Mutating a nanobody against a Caudoviricetes DUF7213 protein

Target, a DUF7213 domain-containing protein or possibly one domain of it: MSEDEQWAALHQKLEDLVHEYSTLTEGSDGCIPVSWGLIVGYEAPQADGTSAGATSWLPRDGGQATWKSIGMLQTILNRMVTDS

Starting nanobody: QVQLVESGGGLVQPGGSLRLSCAASGFTLYYYTMGWFRQDPGKEREFVAALEANIGAPAYADSVKGRFTISRDNAKNTLYLQMNNPKPEDTAVYYCARQTSPFDPSNAEYYGYWGQGTQVTVSS

This is the structural model for those sequences.
């Protein structure tokens, strides 16, 4: 399977996952998910005893506009900060 | 199968401009963090710029900030380095690279695929 085929398969799994999540969560009645993304955090130990960290973002396939990604992330971050 | 081919190098005068290209094949460039590095003979490769996977956020070495611009054209599957106001110290072989570990994009150790390089010479 080519890398491009692997990416297409991953995006299809994410579509299916988001649909299932939407049917199980609040406010799904009459609502359709339109934008999402995957955030993954990575850590690796370093030789000097510290830990390297990385964060990745994978937006919905099919041309999700950057402003939708920013809007979602800013909204969630604001809620986390306000509740603290 | 993964290939990176740099082009656009050559001689440029100080204060001029030059655009480097990196044609990628065997993969979709958009999904990967891509970097530009440069190297003088007998020295280690030096980070120049990187473009983050997916969102395309750029990062630059301090020595090139404000002068160089990294970008991509997803339709052409090509990475670019626009070199404005080059200086004699920018003379080097420039390499395009694809990151294979998601950590610090300025560290060449996290890149597993490299092009053959293109020579840039800035006349003194």

The target site includes helical residues (Glu3, Asp4, Trp7, His11, Thr66, Ser69), strand residues (Tyr42 to Ala44, Gln46, Ala52 to Ala54, Trp57 to Pro59) and a loop (Gln64, Ala65). Numbering is sequential along each chain, without an antibody scheme. Every structure and outcome here is a computer prediction, not a laboratory measurement. Each mutant is made from, and compared with, the best design so far.

1. Problem: In CDR1, Tyr31 lies against target Trp7, His11 and Leu58 and hydrogen-bonds to His11. Tyr32 rests on Trp7 and hydrogen-bonds to it and Glu3. What do Y31D and Y32N do? Solution: The pair is predicted to be severely damaging, and no reliable pose emerges. Small polar side chains probably cannot replace the rings covering Trp7.

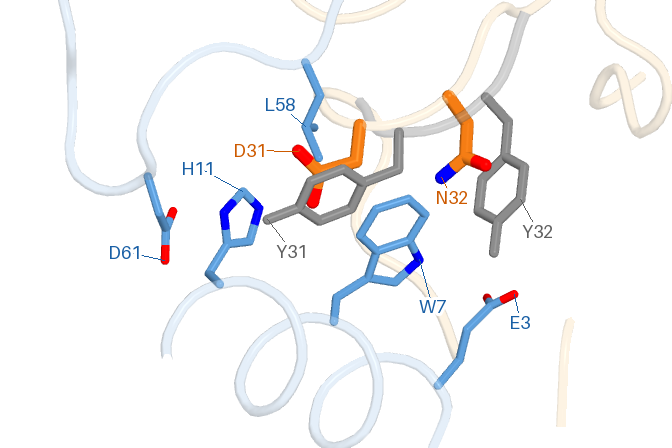
Y31D and Y32N near target Glu3, Trp7, His11 and Leu58, with old side chains gray, new ones orange and target residues blue. Throughout, dashed lines are the polar contacts of just the one model drawn; some don't hold up in repeat predictions, and the text doesn't count them.

2. Problem: Thr100 and Ala108 in CDR3 make no consistent target contact. How do T100V and A108P fare? Solution: They are predicted to be tolerated, without gain, and are not kept. Neither new residue engages the target, which probably explains the unchanged outcome.

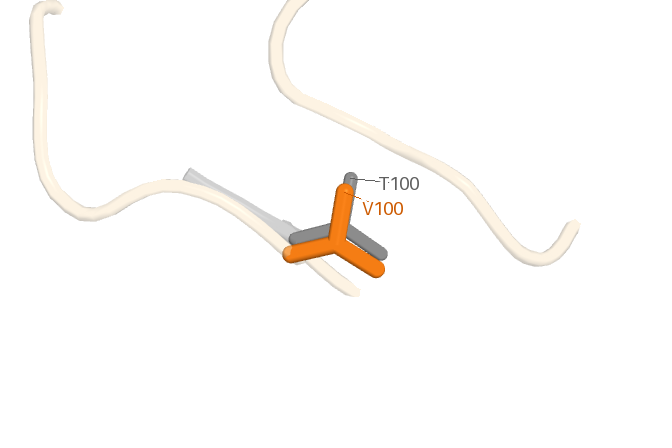
T100V, with no target residue close enough to draw.

3. Problem: Y32F removes only the hydroxyl of the tyrosine bonded to target Glu3 and Trp7. Does it matter? Solution: The mutation is predicted to impair binding, and the pose becomes uncertain. The ring alone appears insufficient.

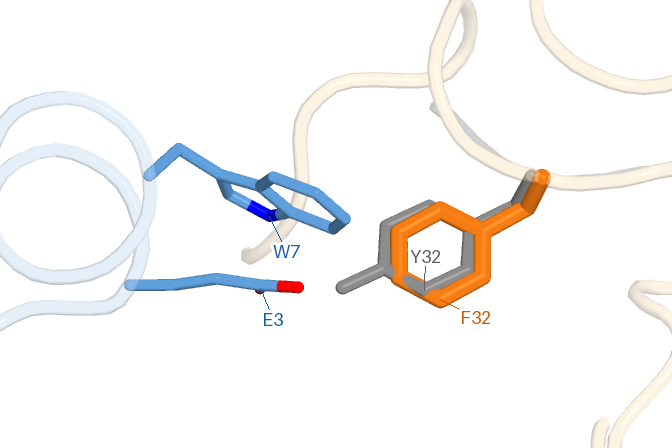
Y32F beside target Glu3 and Trp7.

4. Problem: Phe27 in CDR1 only grazes target Glu3 and Asp4, while Tyr31 covers Trp7, His11 and Leu58. What follows from F27S with Y31H? Solution: Binding is predicted to improve, and both mutations are kept. Ser27 touches and hydrogen-bonds to Glu3. His31 still rests on Trp7 and His11, without the hydrogen bond or the Leu58 contact. A hydroxyl plausibly suits acidic Glu3 better than a phenyl ring, but either mutation could be responsible.

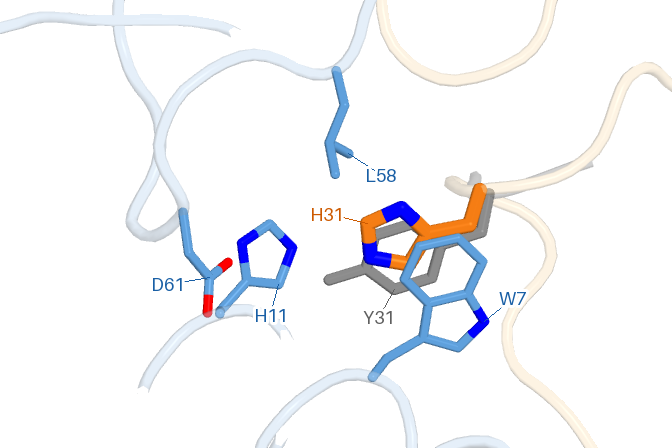
Y31H with target Trp7, His11 and Leu58.

5. Problem: Pro102 in CDR3 sits against target Tyr42 and Ala54. What is the effect of P102S? Solution: It is predicted to be damaging. Ser102 touches only Tyr42, and binder Tyr32 loses its bond to Glu3. Proline's nonpolar ring may both fit this surface and stiffen the loop.

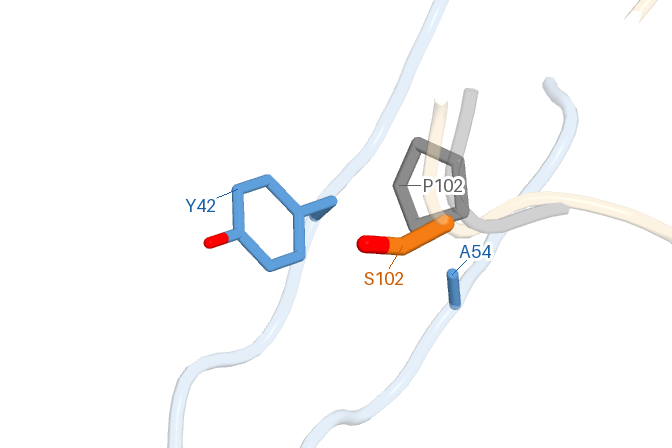
P102S with target Tyr42 and Ala54.

6. Problem: With Ser27 and His31 in place, Tyr32 still bonds to target Glu3 and Trp7. How does Y32F do here? Solution: Again it is predicted to impair binding. Phe32 rests on Trp7 but makes neither hydrogen bond, which points to the hydroxyl as the missing piece.

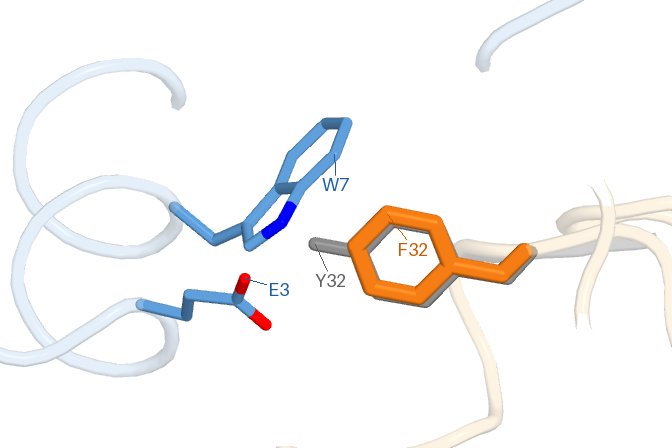
Y32F near target Glu3 and Trp7.

7. Problem: Thr28 in CDR1 hydrogen-bonds to target Asp4 through backbone and side chain, and Arg98 in CDR3 forms a salt bridge with Glu3. What about T28R with R98M? Solution: Together they are predicted to be damaging. Arg28 merely brushes Asp4, Met98 has no stable contact, and binder Ser27 no longer packs against Glu3. Losing polar bonds to these acids is the likely cost, though neither mutation is isolated.

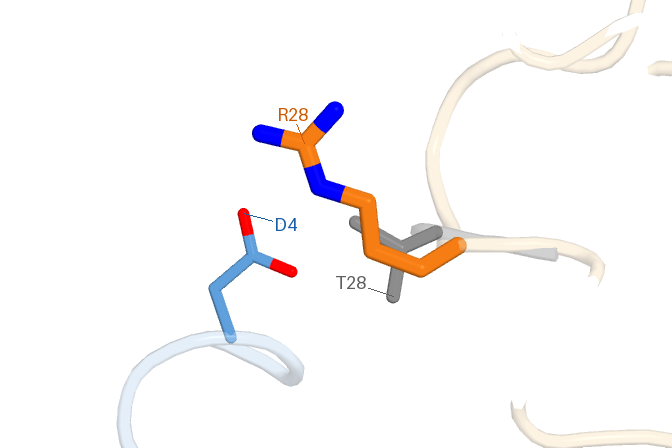
T28R beside target Asp4.

8. Problem: Phe103 in CDR3 spans target Tyr42 to Ala44 and Ala52 to Ala54. What does F103G do? Solution: Binding is predicted to be impaired. Gly103 scarcely reaches target Ala54, binder Pro102 loses its contact there, and Tyr32 loses its Glu3 bond. The small residues of these strands probably leave a shallow surface that a broad ring fills well.

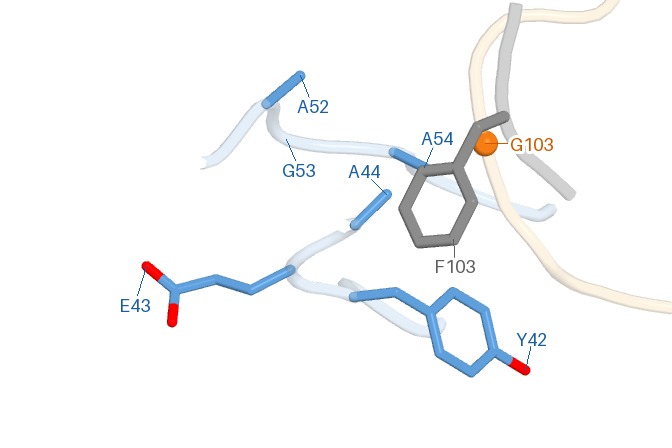
F103G over target Tyr42 to Ala44 and Ala52 to Ala54.

9. Problem: His31 touches target Trp7 and His11, and Tyr32 bonds to Glu3 and Trp7. How do H31V and Y32R fare? Solution: This mutant is predicted to be severely damaging and cannot be placed with confidence. Arginine could in principle pair with Glu3, but that apparently does not offset losing both rings.

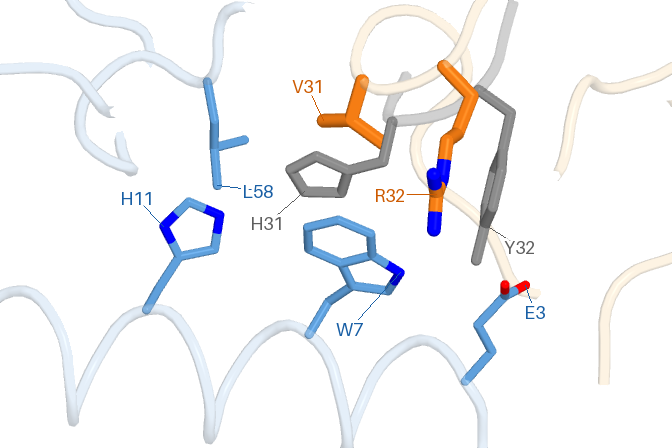
H31V and Y32R with target Glu3, Trp7 and His11.

10. Problem: Ile55 in CDR2 leans on target Trp57. What happens with I55Q? Solution: The mutation is predicted to be advantageous and is carried forward. Gln55 hydrogen-bonds to Trp57, Ser69 and the Gln64 backbone, and lies against Pro59 and Thr66. Its amide, both donor and acceptor, seems to satisfy polar groups that isoleucine cannot. Elsewhere, binder Ser27 stops packing against Glu3.

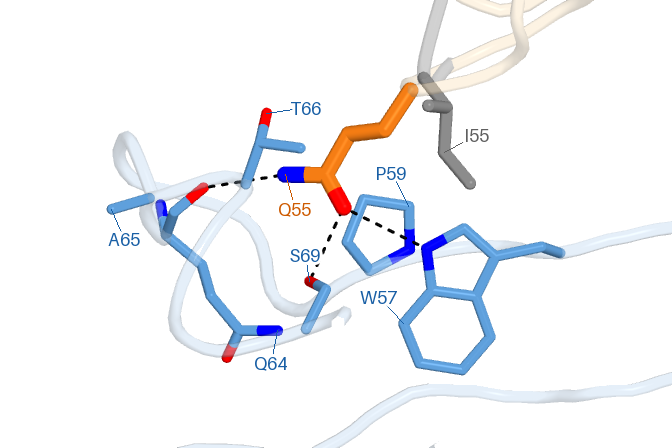
I55Q among target Trp57, Pro59, Gln64, Thr66 and Ser69.

11. Problem: Thr28 hydrogen-bonds to target Asp4. What does T28I change? Solution: It is predicted to be tolerated, with no advantage, so threonine stays. Ile28 packs against Asp4 and Trp7, its backbone bonds to Glu3, and binder Tyr32 now also packs against Glu3. These contacts may balance the lost Asp4 bonds.

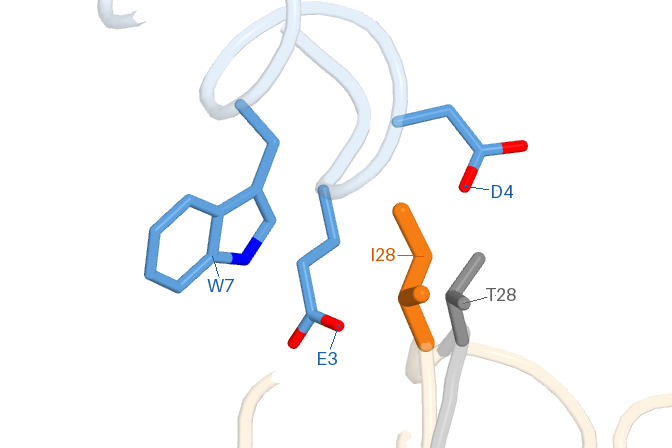
T28I with target Glu3, Asp4 and Trp7.

12. Problem: Tyr32 bonds to target Glu3 and Trp7 and rests on the latter. What is expected of Y32G? Solution: Glycine is predicted to impair binding. It makes no lasting contact, binder His31 loses His11, and Thr28 loses its backbone bond to Asp4. The tyrosine may help seat all of CDR1.

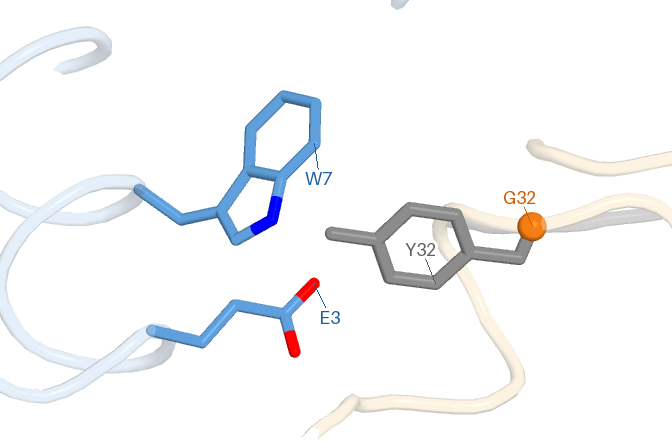
Y32G next to target Glu3 and Trp7.

13. Problem: His31 touches target Trp7 and His11, and Gln55 bonds to Trp57, Gln64 and Ser69. What if H31Y and Q55I restore the starting residues? Solution: The reversal is predicted to be damaging. Tyr31 regains Leu58 and the His11 bond, but Ile55 touches only Trp57. Given mutant 10, losing glutamine's bonds probably contributes.

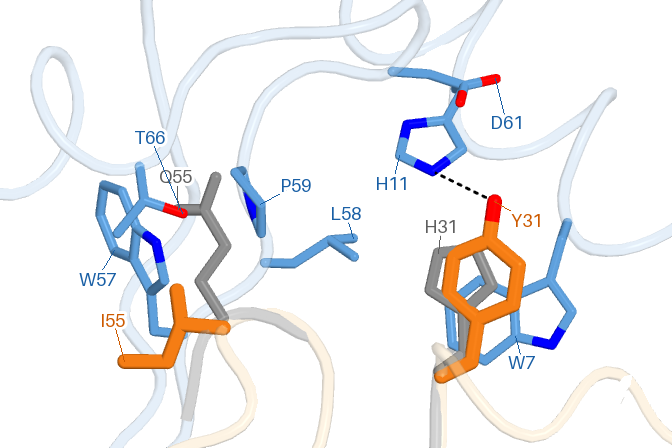
H31Y and Q55I with target Trp7, His11, Trp57 and Leu58.

14. Problem: Asn54 in CDR2 bonds to the backbone of target Trp57 and touches Leu58 and Pro59, while His31 contacts Trp7 and His11. How does N54G with H31Y fare? Solution: The combination is predicted to impair binding. Tyr31 again adds Leu58 and the His11 bond, but Gly54 has no steady partner. Losing asparagine's hold on the strand is a plausible cause, although Tyr31 may share the blame.

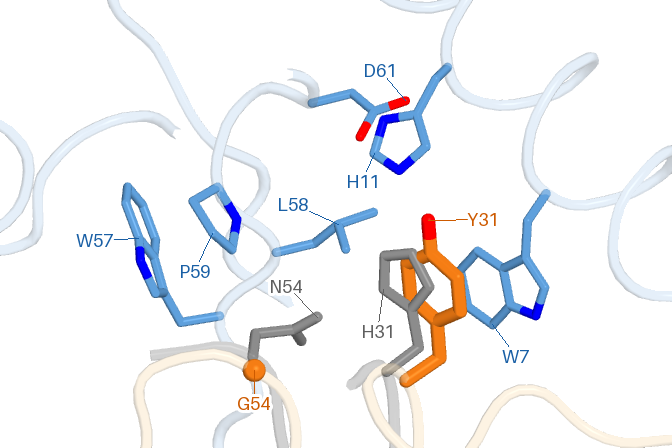
H31Y and N54G with target Trp7, His11 and Trp57 to Pro59.

15. Problem: Phe103 covers target Tyr42 to Ala44 and Ala52 to Ala54. What does F103V do? Solution: Valine is predicted to be damaging. It reaches only Ala44, binder Pro102 loses target Ala54, and Tyr32 loses its Glu3 bond, though binder Tyr110 gains a hydrogen bond to Gln46. Nonpolar character without the ring's breadth seems inadequate.

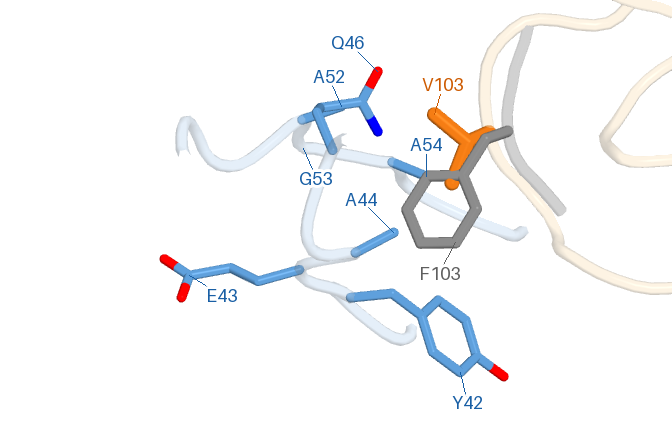
F103V over target Tyr42 to Ala44, Gln46 and Ala52 to Ala54.

16. Problem: His31 rests on target Trp7 and His11, and Gln55 bonds to Trp57, Gln64 and Ser69. What do H31Y and Q55A produce? Solution: Binding is predicted to be greatly impaired. Ala55 makes no stable contact, Tyr31 touches only Trp7, and binder Asn54 loses Trp57 and Leu58. This differs from mutant 13 only at position 55, suggesting that alanine is too short to support CDR2.

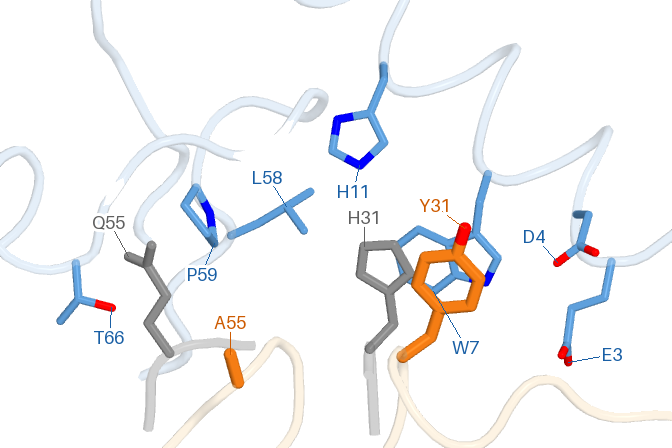
H31Y and Q55A with target Trp7, His11, Leu58, Pro59 and Thr66.

17. Problem: Gly26 in CDR1 just grazes target Glu3, and Thr28 hydrogen-bonds to Asp4. What is the effect of G26Y with T28S? Solution: The pair is predicted to be advantageous and is kept. Ser28 preserves the backbone and side-chain bonds to Asp4, while Tyr26 has no consistent contact. The contacts do not explain the gain, and neither mutation can be credited alone.

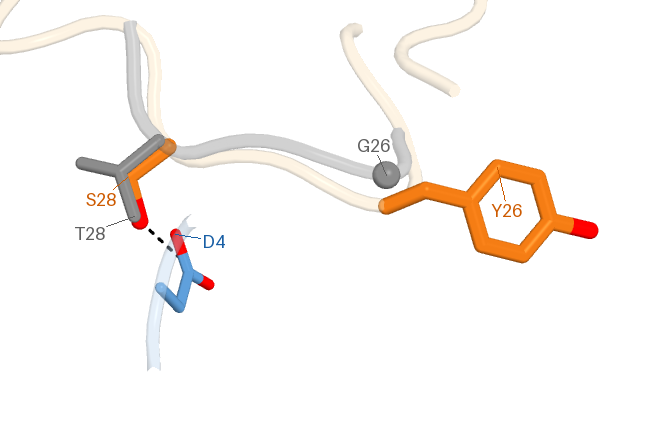
G26Y and T28S near target Asp4.

Mutant 17 is the best overall, carrying G26Y, F27S, T28S, Y31H and I55Q. It is predicted to bind far better than the starting nanobody, with moderate confidence in its interface.

Final sequence: QVQLVESGGGLVQPGGSLRLSCAASYSSLYHYTMGWFRQDPGKEREFVAALEANQGAPAYADSVKGRFTISRDNAKNTLYLQMNNPKPEDTAVYYCARQTSPFDPSNAEYYGYWGQGTQVTVSS

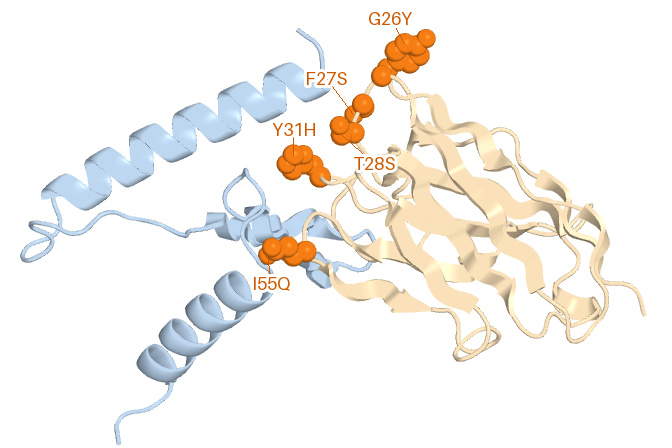
The final complex, with the target pale blue, the binder pale orange and side chains that differ from the start as orange spheres.

Against the target helix bearing Glu3, Asp4, Trp7 and His11, the predictions favor tyrosine at binder position 32, with both ring and hydroxyl. The best design adds His31 on Trp7 and His11, Ser27 and Arg98 at Glu3, and Ser28 at Asp4, though none of these is tested alone. Position 28 is more permissive than 32, accepting isoleucine.

Around target Trp57, they favor a long polar side chain, glutamine, at binder position 55, with Asn54 bonding to the strand backbone. Over target Tyr42 and Ala54, they favor rigid Pro102 and the broad ring of Phe103. They argue against shrinking 102 or 103, replacing Tyr32, removing both rings at 31 and 32, or putting isoleucine or alanine at 55.